Fitting a nanobody to a basic face of dihydroneopterin aldolase

How does a binder grip a surface that is both charged and greasy? This site on 7,8-dihydroneopterin aldolase, from a bacterium of the PVC group, mixes lysines and arginines with nonpolar side chains across helices and an adjoining loop. Covering nonpolar groups releases water, but covering a charge is costly unless it finds a partner.

Target sequence: MSSDRKTMDQIRLSRITLNTVIGVNPRERKTPQPVNVDLTLHLDLRAAGRRDRLRDTIDYAALVQRVRKVASKSHFRLLESLAEALAGLCLREKRVAAVDVTVEKPQALPGIGVAVTISRSR

Starting nanobody: QVQLQESGGGLVQPGGSLRLSCIASGRTFDLLSMGWFRQVPGKERTFVSGILWEIGFRYYVNSVKGRFTISRDRAKNTVYLQMNSLKPEDTAVYYCAASTYDSDDDYWGQGTQVTVSS

Folding the sequences together gives this model.
């Protein structure tokens, strides 16, 4: 692990609500359900902050739209698989050195949500 | 507008193999995913396998995992489904499907018949 990642700047995209087909139970295989996603993008923001130019940072509005679209068309069984796919999507942004992805199924069990958090770096 | 053309279906004995191909044409610069569905007469079309176009992430319905392999050739805008260890219950019309980022509509091919019978 790079020692500089703990001090790297970040963009947090929180409370991304998606509808996706996910889960292994038969009833889950046909009906989309809500899933909550948090993304933390680790990157250097110094140039963007100093120059006030969009090209020096990530178009996070576009990224969120791609994330929503991938989820809406996906049929993963496991939260881990959805998280891996979303991490891969984030890391296509060349400026992003690492990403933390949390995917939560808020209705996994009665009164209990289940979440998976993964971290991936280039 | 994305147009899809399947090929590779046919009649095969149980335990045999077939390889389906699907070529995407038209406005393919914005592909999100490609994949395969199948349909038995009188039933809904069901998901078989898909691949996220940009990152190559592959996924399968449980009943075909280990027997079917999806792959892609981005240069040719082509998705493949290698179907091994075929069983009579795999008999269906197989449809290629594609999604793009710029539309909520899915695109579908015309289908190719796969029949597994002795």

Nanobody residues are numbered sequentially along the chain. All structures and effects on binding here are a prediction model's presumably sensible estimates, and none has been measured. Each round makes substitutions in the template, the best design so far. The first template is the starting nanobody, which the model cannot place on the target with confidence.

Round 1. Q: What happens when the nanobody's Phe57 goes to Leu in CDR2 and Ser103 to Tyr in CDR3? A: The predicted effect is negative. One loop loses an aromatic ring while the other gains one, but neither template nor variant has a reliable pose, so contacts cannot explain the result.

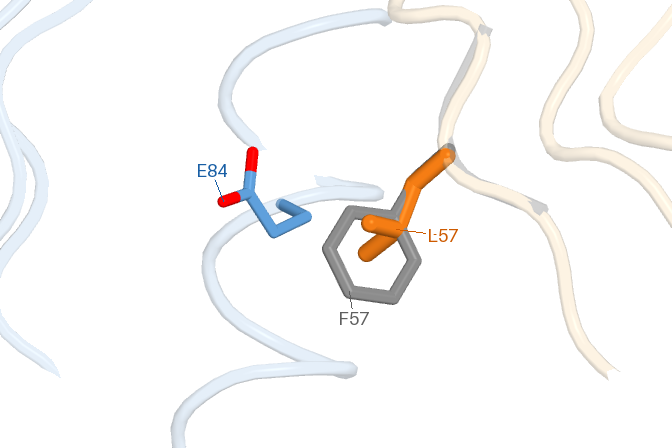
Phe57 to Leu near target Glu84, with the old binder overlaid on the new pose; in all close-ups the old side chain is gray, the new one orange and target residues blue. Throughout, dashed lines are the polar contacts of just the one model drawn; only those that persist from model to model count as bonds in the text.

Round 2. Q: How does the nanobody fare with Leu52 to Phe and Ile55 to Thr in CDR2, plus Tyr101 to Trp in CDR3? A: It ranks lower. Two side chains grow and one becomes more polar. Its placement remains uncertain, and no single substitution can be blamed.

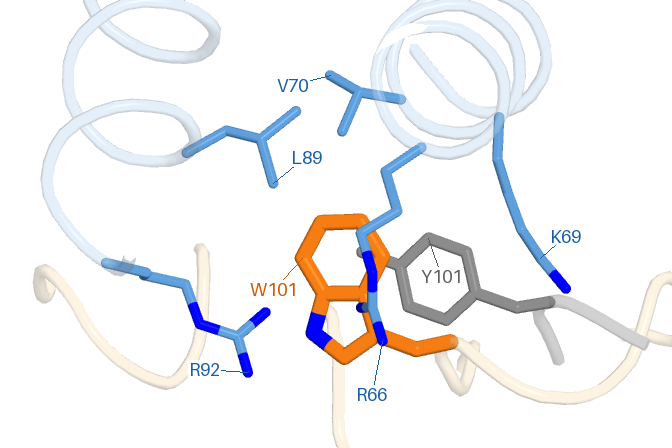
Tyr101 to Trp, with target Arg66, Lys69, Val70, Leu89 and Arg92.

Round 3. Q: What about Leu31 to Ile and Ser33 to Tyr in CDR1, with Asp104 to Pro in CDR3? A: The set is computed to be unfavorable. It adds bulk to CDR1 and exchanges a negative charge for a backbone constraint in CDR3, though there are no trustworthy contacts to show which matters.

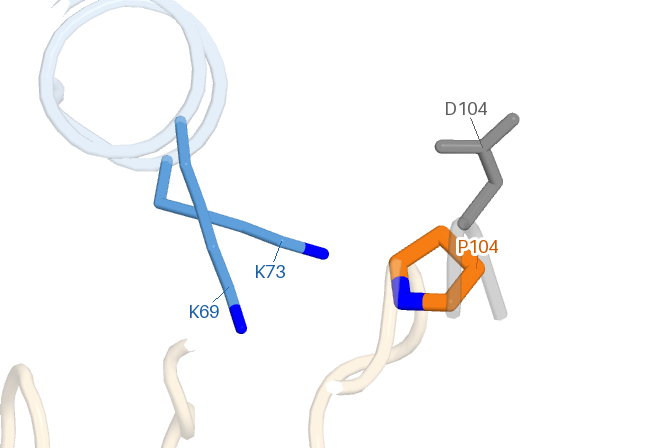
Asp104 to Pro, with target Lys69 and Lys73.

Round 4. Q: What does Phe57 to Asn do by itself in CDR2? A: It is predicted to diminish binding. A small polar amide replaces a large nonpolar ring. The loss belongs to this substitution in this template, but without a dependable pose its cause is unknown.

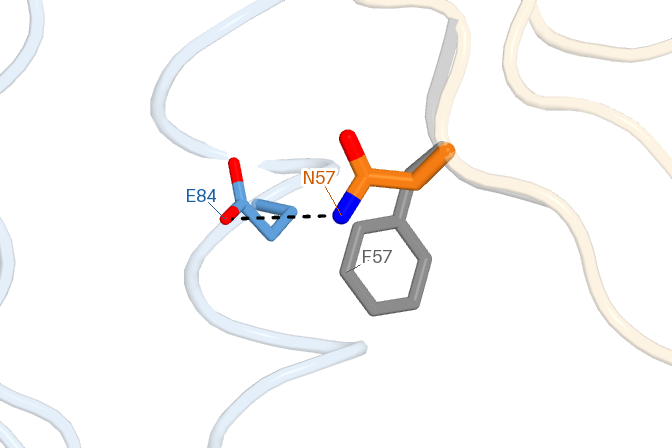
Phe57 to Asn near target Glu84, with the old binder overlaid on the new pose.

Round 5. Q: Where do Glu54 to Asp in CDR2, and Ser99 to Thr and Asp106 to Tyr in CDR3, leave the design? A: It ranks below the template. One acid shortens and another disappears, which might suit a basic surface poorly, but the binding geometry is too uncertain to check.

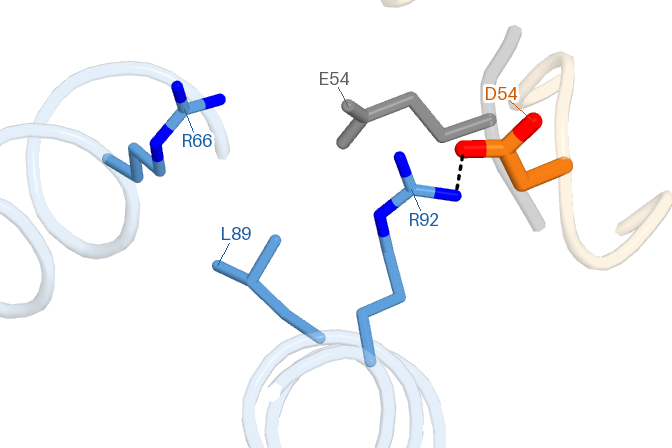
Glu54 to Asp, with target Arg66, Leu89 and Arg92.

Round 6. Q: Suppose each loop changes, with Leu32 to Phe in CDR1, Tyr59 to Phe in CDR2 and Thr100 to Ser in CDR3? A: Together they have a negative predicted effect. The nanobody gains a ring and sheds a hydroxyl and a methyl, with no settled interface to explain the drop.

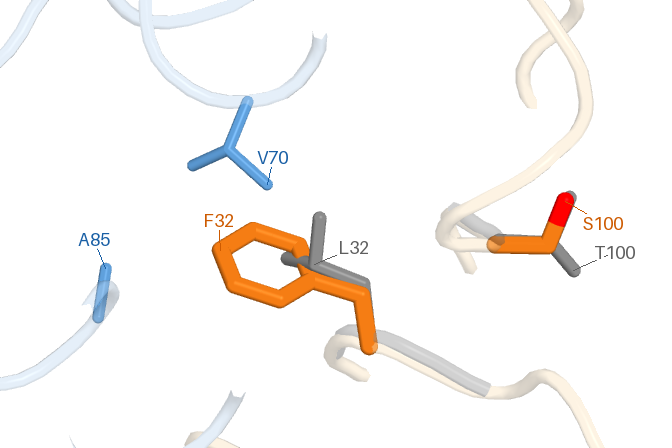
Leu32 to Phe and Thr100 to Ser, with target Val70 and Ala85 and the old binder overlaid on the new pose.

Round 7. Q: How does Thr100 to Ile alone compare? A: It is computed to be unfavorable. This CDR3 side chain keeps its branching near the backbone but loses its hydroxyl. No credible pose emerges to suggest a reason.

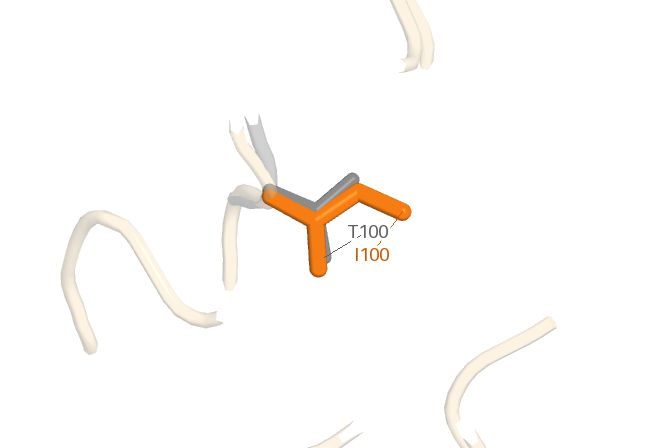
Thr100 to Ile, with the old binder overlaid on the new pose and no target residue close enough to draw.

Round 8. Q: What comes of Leu31 to Ile, Glu54 to Asp and Asp104 to Ser, in CDR1, CDR2 and CDR3 respectively? A: The variant ranks lower, and the starting nanobody remains the template. Again one acid is shortened and another removed, and again the contacts are too doubtful to interpret.

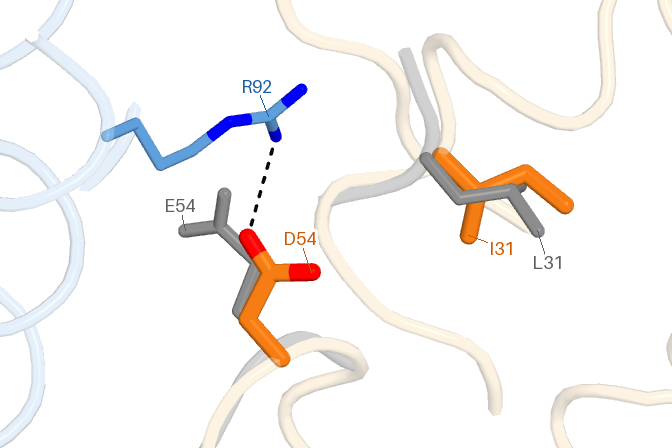
Glu54 to Asp and Leu31 to Ile, with target Arg92 and the old binder overlaid on the new pose.

Round 9. Q: What follows from Phe29 to Ser in CDR1 and Leu52 to Ile in CDR2? A: The pair is predicted to boost binding and becomes the template. A confident pose now appears, with Ile52 resting against the target's Val70 and Phe76, while Ser29 makes no persistent contact. Isoleucine may fit that nonpolar patch better, or serine may let CDR1 settle differently; the pair does not separate these possibilities.

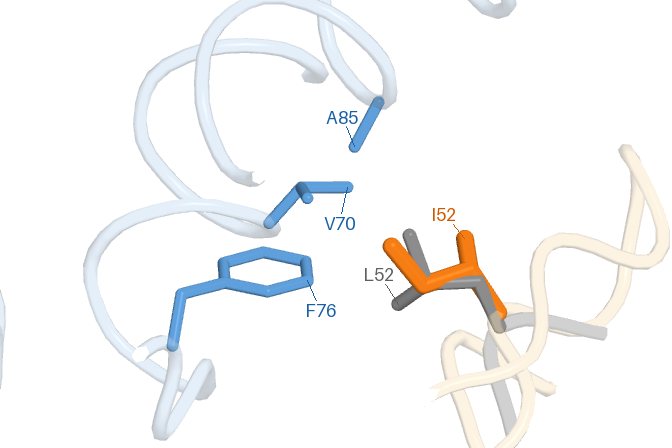
Leu52 to Ile, with target Val70, Phe76 and Ala85.

Round 10. Q: How does this template respond to Phe57 to Tyr in CDR2 and Asp104 to Pro in CDR3? A: The predicted effect is strongly negative, and the pose becomes unreliable. Phe57 lay against the target's Phe76, Glu84 and Ala85. Asp104 formed a salt bridge with target Lys69 and a backbone hydrogen bond to target Lys73. Proline cannot keep the salt bridge and may distort the loop, though tyrosine's added hydroxyl could also contribute.

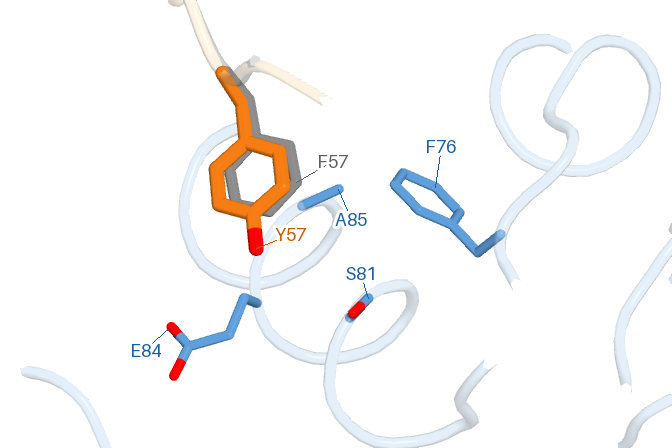
Phe57 to Tyr, with target Phe76, Ser81, Glu84 and Ala85 and the variant overlaid on the template's pose.

Round 11. Q: What is the effect of Phe57 to Ile alone? A: The design ranks far lower and loses its defined pose. Isoleucine is nonpolar too, so greasiness is apparently not enough here. Its branched shape may sit badly where the flat ring met the target's Phe76, Glu84 and Ala85.

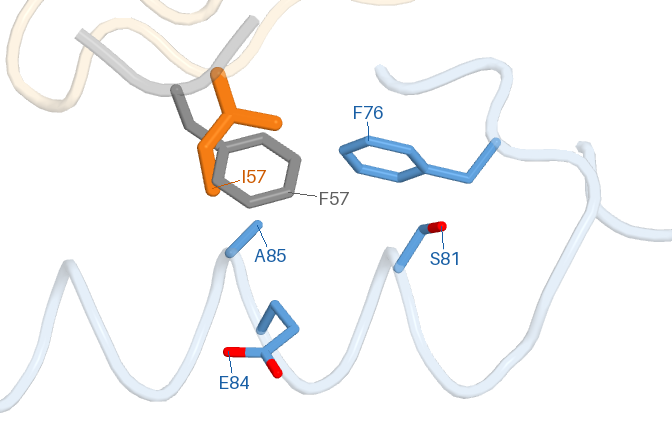
Phe57 to Ile, with target Phe76, Ser81, Glu84 and Ala85.

Round 12. Q: And Phe57 to Glu? A: This is computed to be highly unfavorable, with no secure placement left. Although the site is basic overall, the nanobody's residue 57 neighbors the target's Glu84. Repulsion between the acids, plus the cost of burying a charge by target Phe76, is a plausible cause.

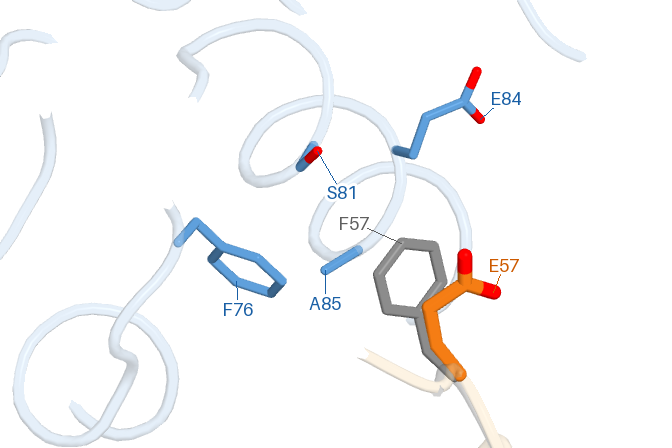
Phe57 to Glu, with target Phe76, Ser81, Glu84 and Ala85 and the variant overlaid on the template's pose.

Round 13. Q: What does Leu32 to Val do in CDR1? A: It is predicted to boost binding greatly and is carried forward. Leucine touched the target's Lys69, Val70 and Lys73, whereas valine touches only Lys69 and Val70. Elsewhere, the nanobody's Tyr59 gains a hydrogen bond to the backbone of target His75. The shorter side chain may let the loops seat more comfortably against the helix, so that fit improves even as a contact is lost.

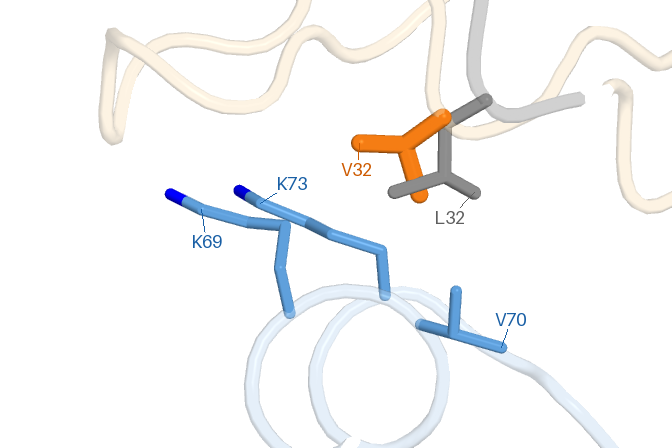
Leu32 to Val, with target Lys69, Val70 and Lys73.

Round 14. Q: What results from Asp30 to Ser and Ser33 to Thr in CDR1, with Phe57 to Asn in CDR2? A: The predicted effect is positive, and all three enter the template. Ser33 only grazed target Lys73, but Thr33 lies against it, perhaps thanks to its extra methyl. Asn57 keeps contact with target Phe76 and Ala85 and gives up Glu84. Residue 30 has no lasting contact before or after, and Tyr59 loses its hydrogen bond to target His75. No single substitution can take the credit. Asn57 ranked lower in round 4, so its value may depend on its surroundings, or its companions may outweigh a cost.

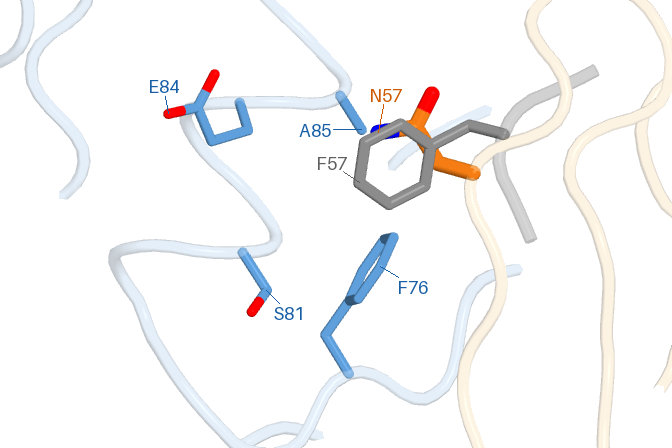
Phe57 to Asn, with target Phe76, Ser81, Glu84 and Ala85.

Round 15. Q: How do Val32 to Leu in CDR1 and Ile55 to Val in CDR2 compare with the template? A: They are computed to be unfavorable. Leu32 adds target Arg66 to its contacts with Lys69 and Val70. Ile55 covered the target's Ala85, Gly88, Leu89 and Arg92, but Val55 reaches only Gly88 and Arg92.

Other contacts shift too. The nanobody's Tyr59 gains packing and a hydrogen bond to the backbone at target Lys73, its Asn62 moves from target Arg77 to Arg29, its Lys65 leaves the like-charged Arg77, and its Tyr101 loses target Lys69. Round 13 makes leucine a suspect, and reduced nonpolar cover at 55 may add to the cost.

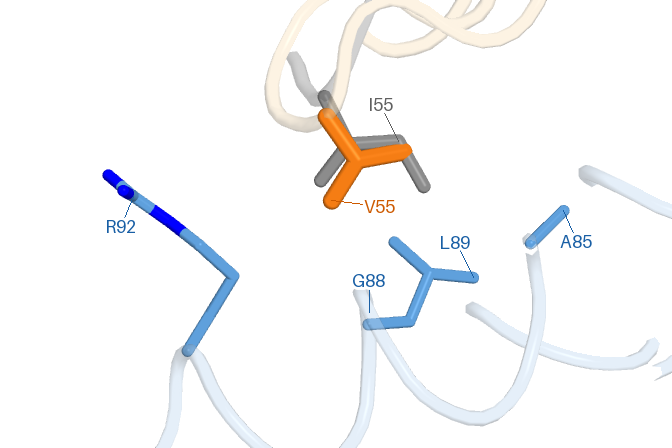
Ile55 to Val, with target Ala85, Gly88, Leu89 and Arg92.

Round 16. Q: What happens with Tyr59 to Arg in CDR2 and Asp104 to Tyr in CDR3? A: The pair is predicted to diminish binding sharply, and confidence in the pose is lost. Tyr59 lay along the target's loop at Ser74, His75 and Phe76, while Asp104 paired with target Lys69 and made a backbone hydrogen bond to Lys73. Both substitutions make the nanobody more positive against a basic surface, and either could be responsible.

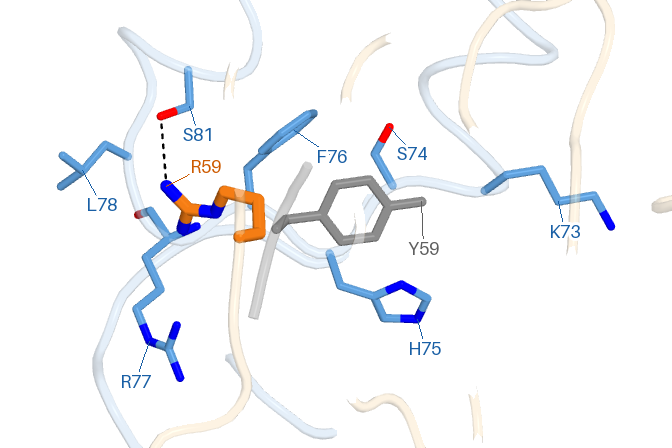
Tyr59 to Arg, with the target stretch from Lys73 to Leu78, and Ser81.

Round 17. Q: What about Ile52 to Thr in CDR2 and Ser103 to Ala in CDR3? A: The variant ranks much lower and cannot be placed reliably. Threonine brings a hydroxyl to where Ile52 met the target's nonpolar Val70 and Phe76. Ser103 made a backbone hydrogen bond to target Lys69, which alanine might in principle retain. That points tentatively to position 52, though neither substitution is tested alone.

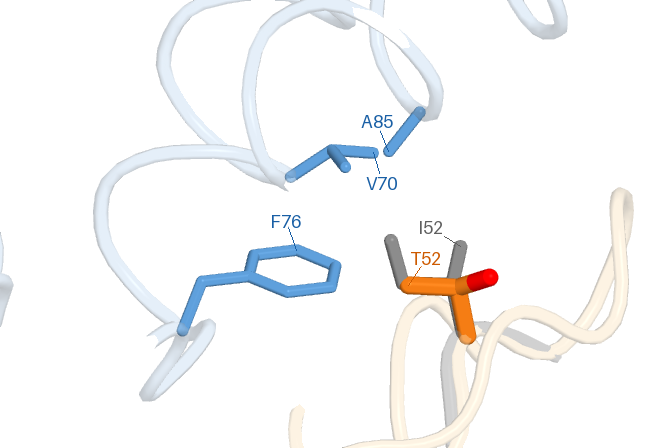
Ile52 to Thr, with target Val70, Phe76 and Ala85 and the variant overlaid on the template's pose.

The best design is the template from round 14, which ranks far higher than the start and has a confidently predicted interface. It carries Phe29 to Ser, Asp30 to Ser, Leu32 to Val, Ser33 to Thr, Leu52 to Ile and Phe57 to Asn.

Final nanobody: QVQLQESGGGLVQPGGSLRLSCIASGRTSSLVTMGWFRQVPGKERTFVSGIIWEIGNRYYVNSVKGRFTISRDRAKNTVYLQMNSLKPEDTAVYYCAASTYDSDDDYWGQGTQVTVSS

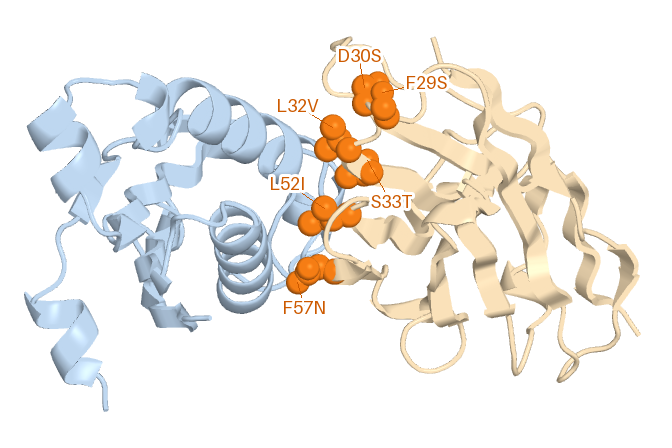
The final complex, with the target pale blue, the nanobody pale orange and side chains that differ from the start as orange spheres.

So what does this target want? The predictions favor well-fitted nonpolar side chains at the center: the nanobody's Val32 against target Lys69 and Val70, Ile52 against Val70 and Phe76, and Ile55 across the helix from Ala85 to Arg92. Valine at 32 has the clearest support, since it was tested alone. The nanobody's Tyr59 and framework Phe47 lay aromatic rings on the target loop around His75, while Thr33 and Ser99 meet target Lys73 and Tyr101 meets Arg66 and Lys69. Position 57 takes Phe or, in the final setting, Asn.

Around that center, the models favor acids facing the target's bases. The nanobody's Asp104 pairs with Lys69, Asp106 with Lys73, Glu54 with Arg92 and framework Glu44 with Lys30, although none was varied alone. Hydrogen bonds from its Ser103 to target Lys69 and its Asn62 to target Arg77 add to these. Its framework Lys65 and Arg74 remain near the like charges of target Arg77 and Arg92, with untested consequences.

The predictions argue against a larger side chain at 32 and against Ile or Glu at 57. Less directly, they discourage a polar residue at 52, a shorter one at 55, arginine at 59 and loss of the acid at 104. Even on this basic face, an acid is favored only where its immediate neighbors suit it.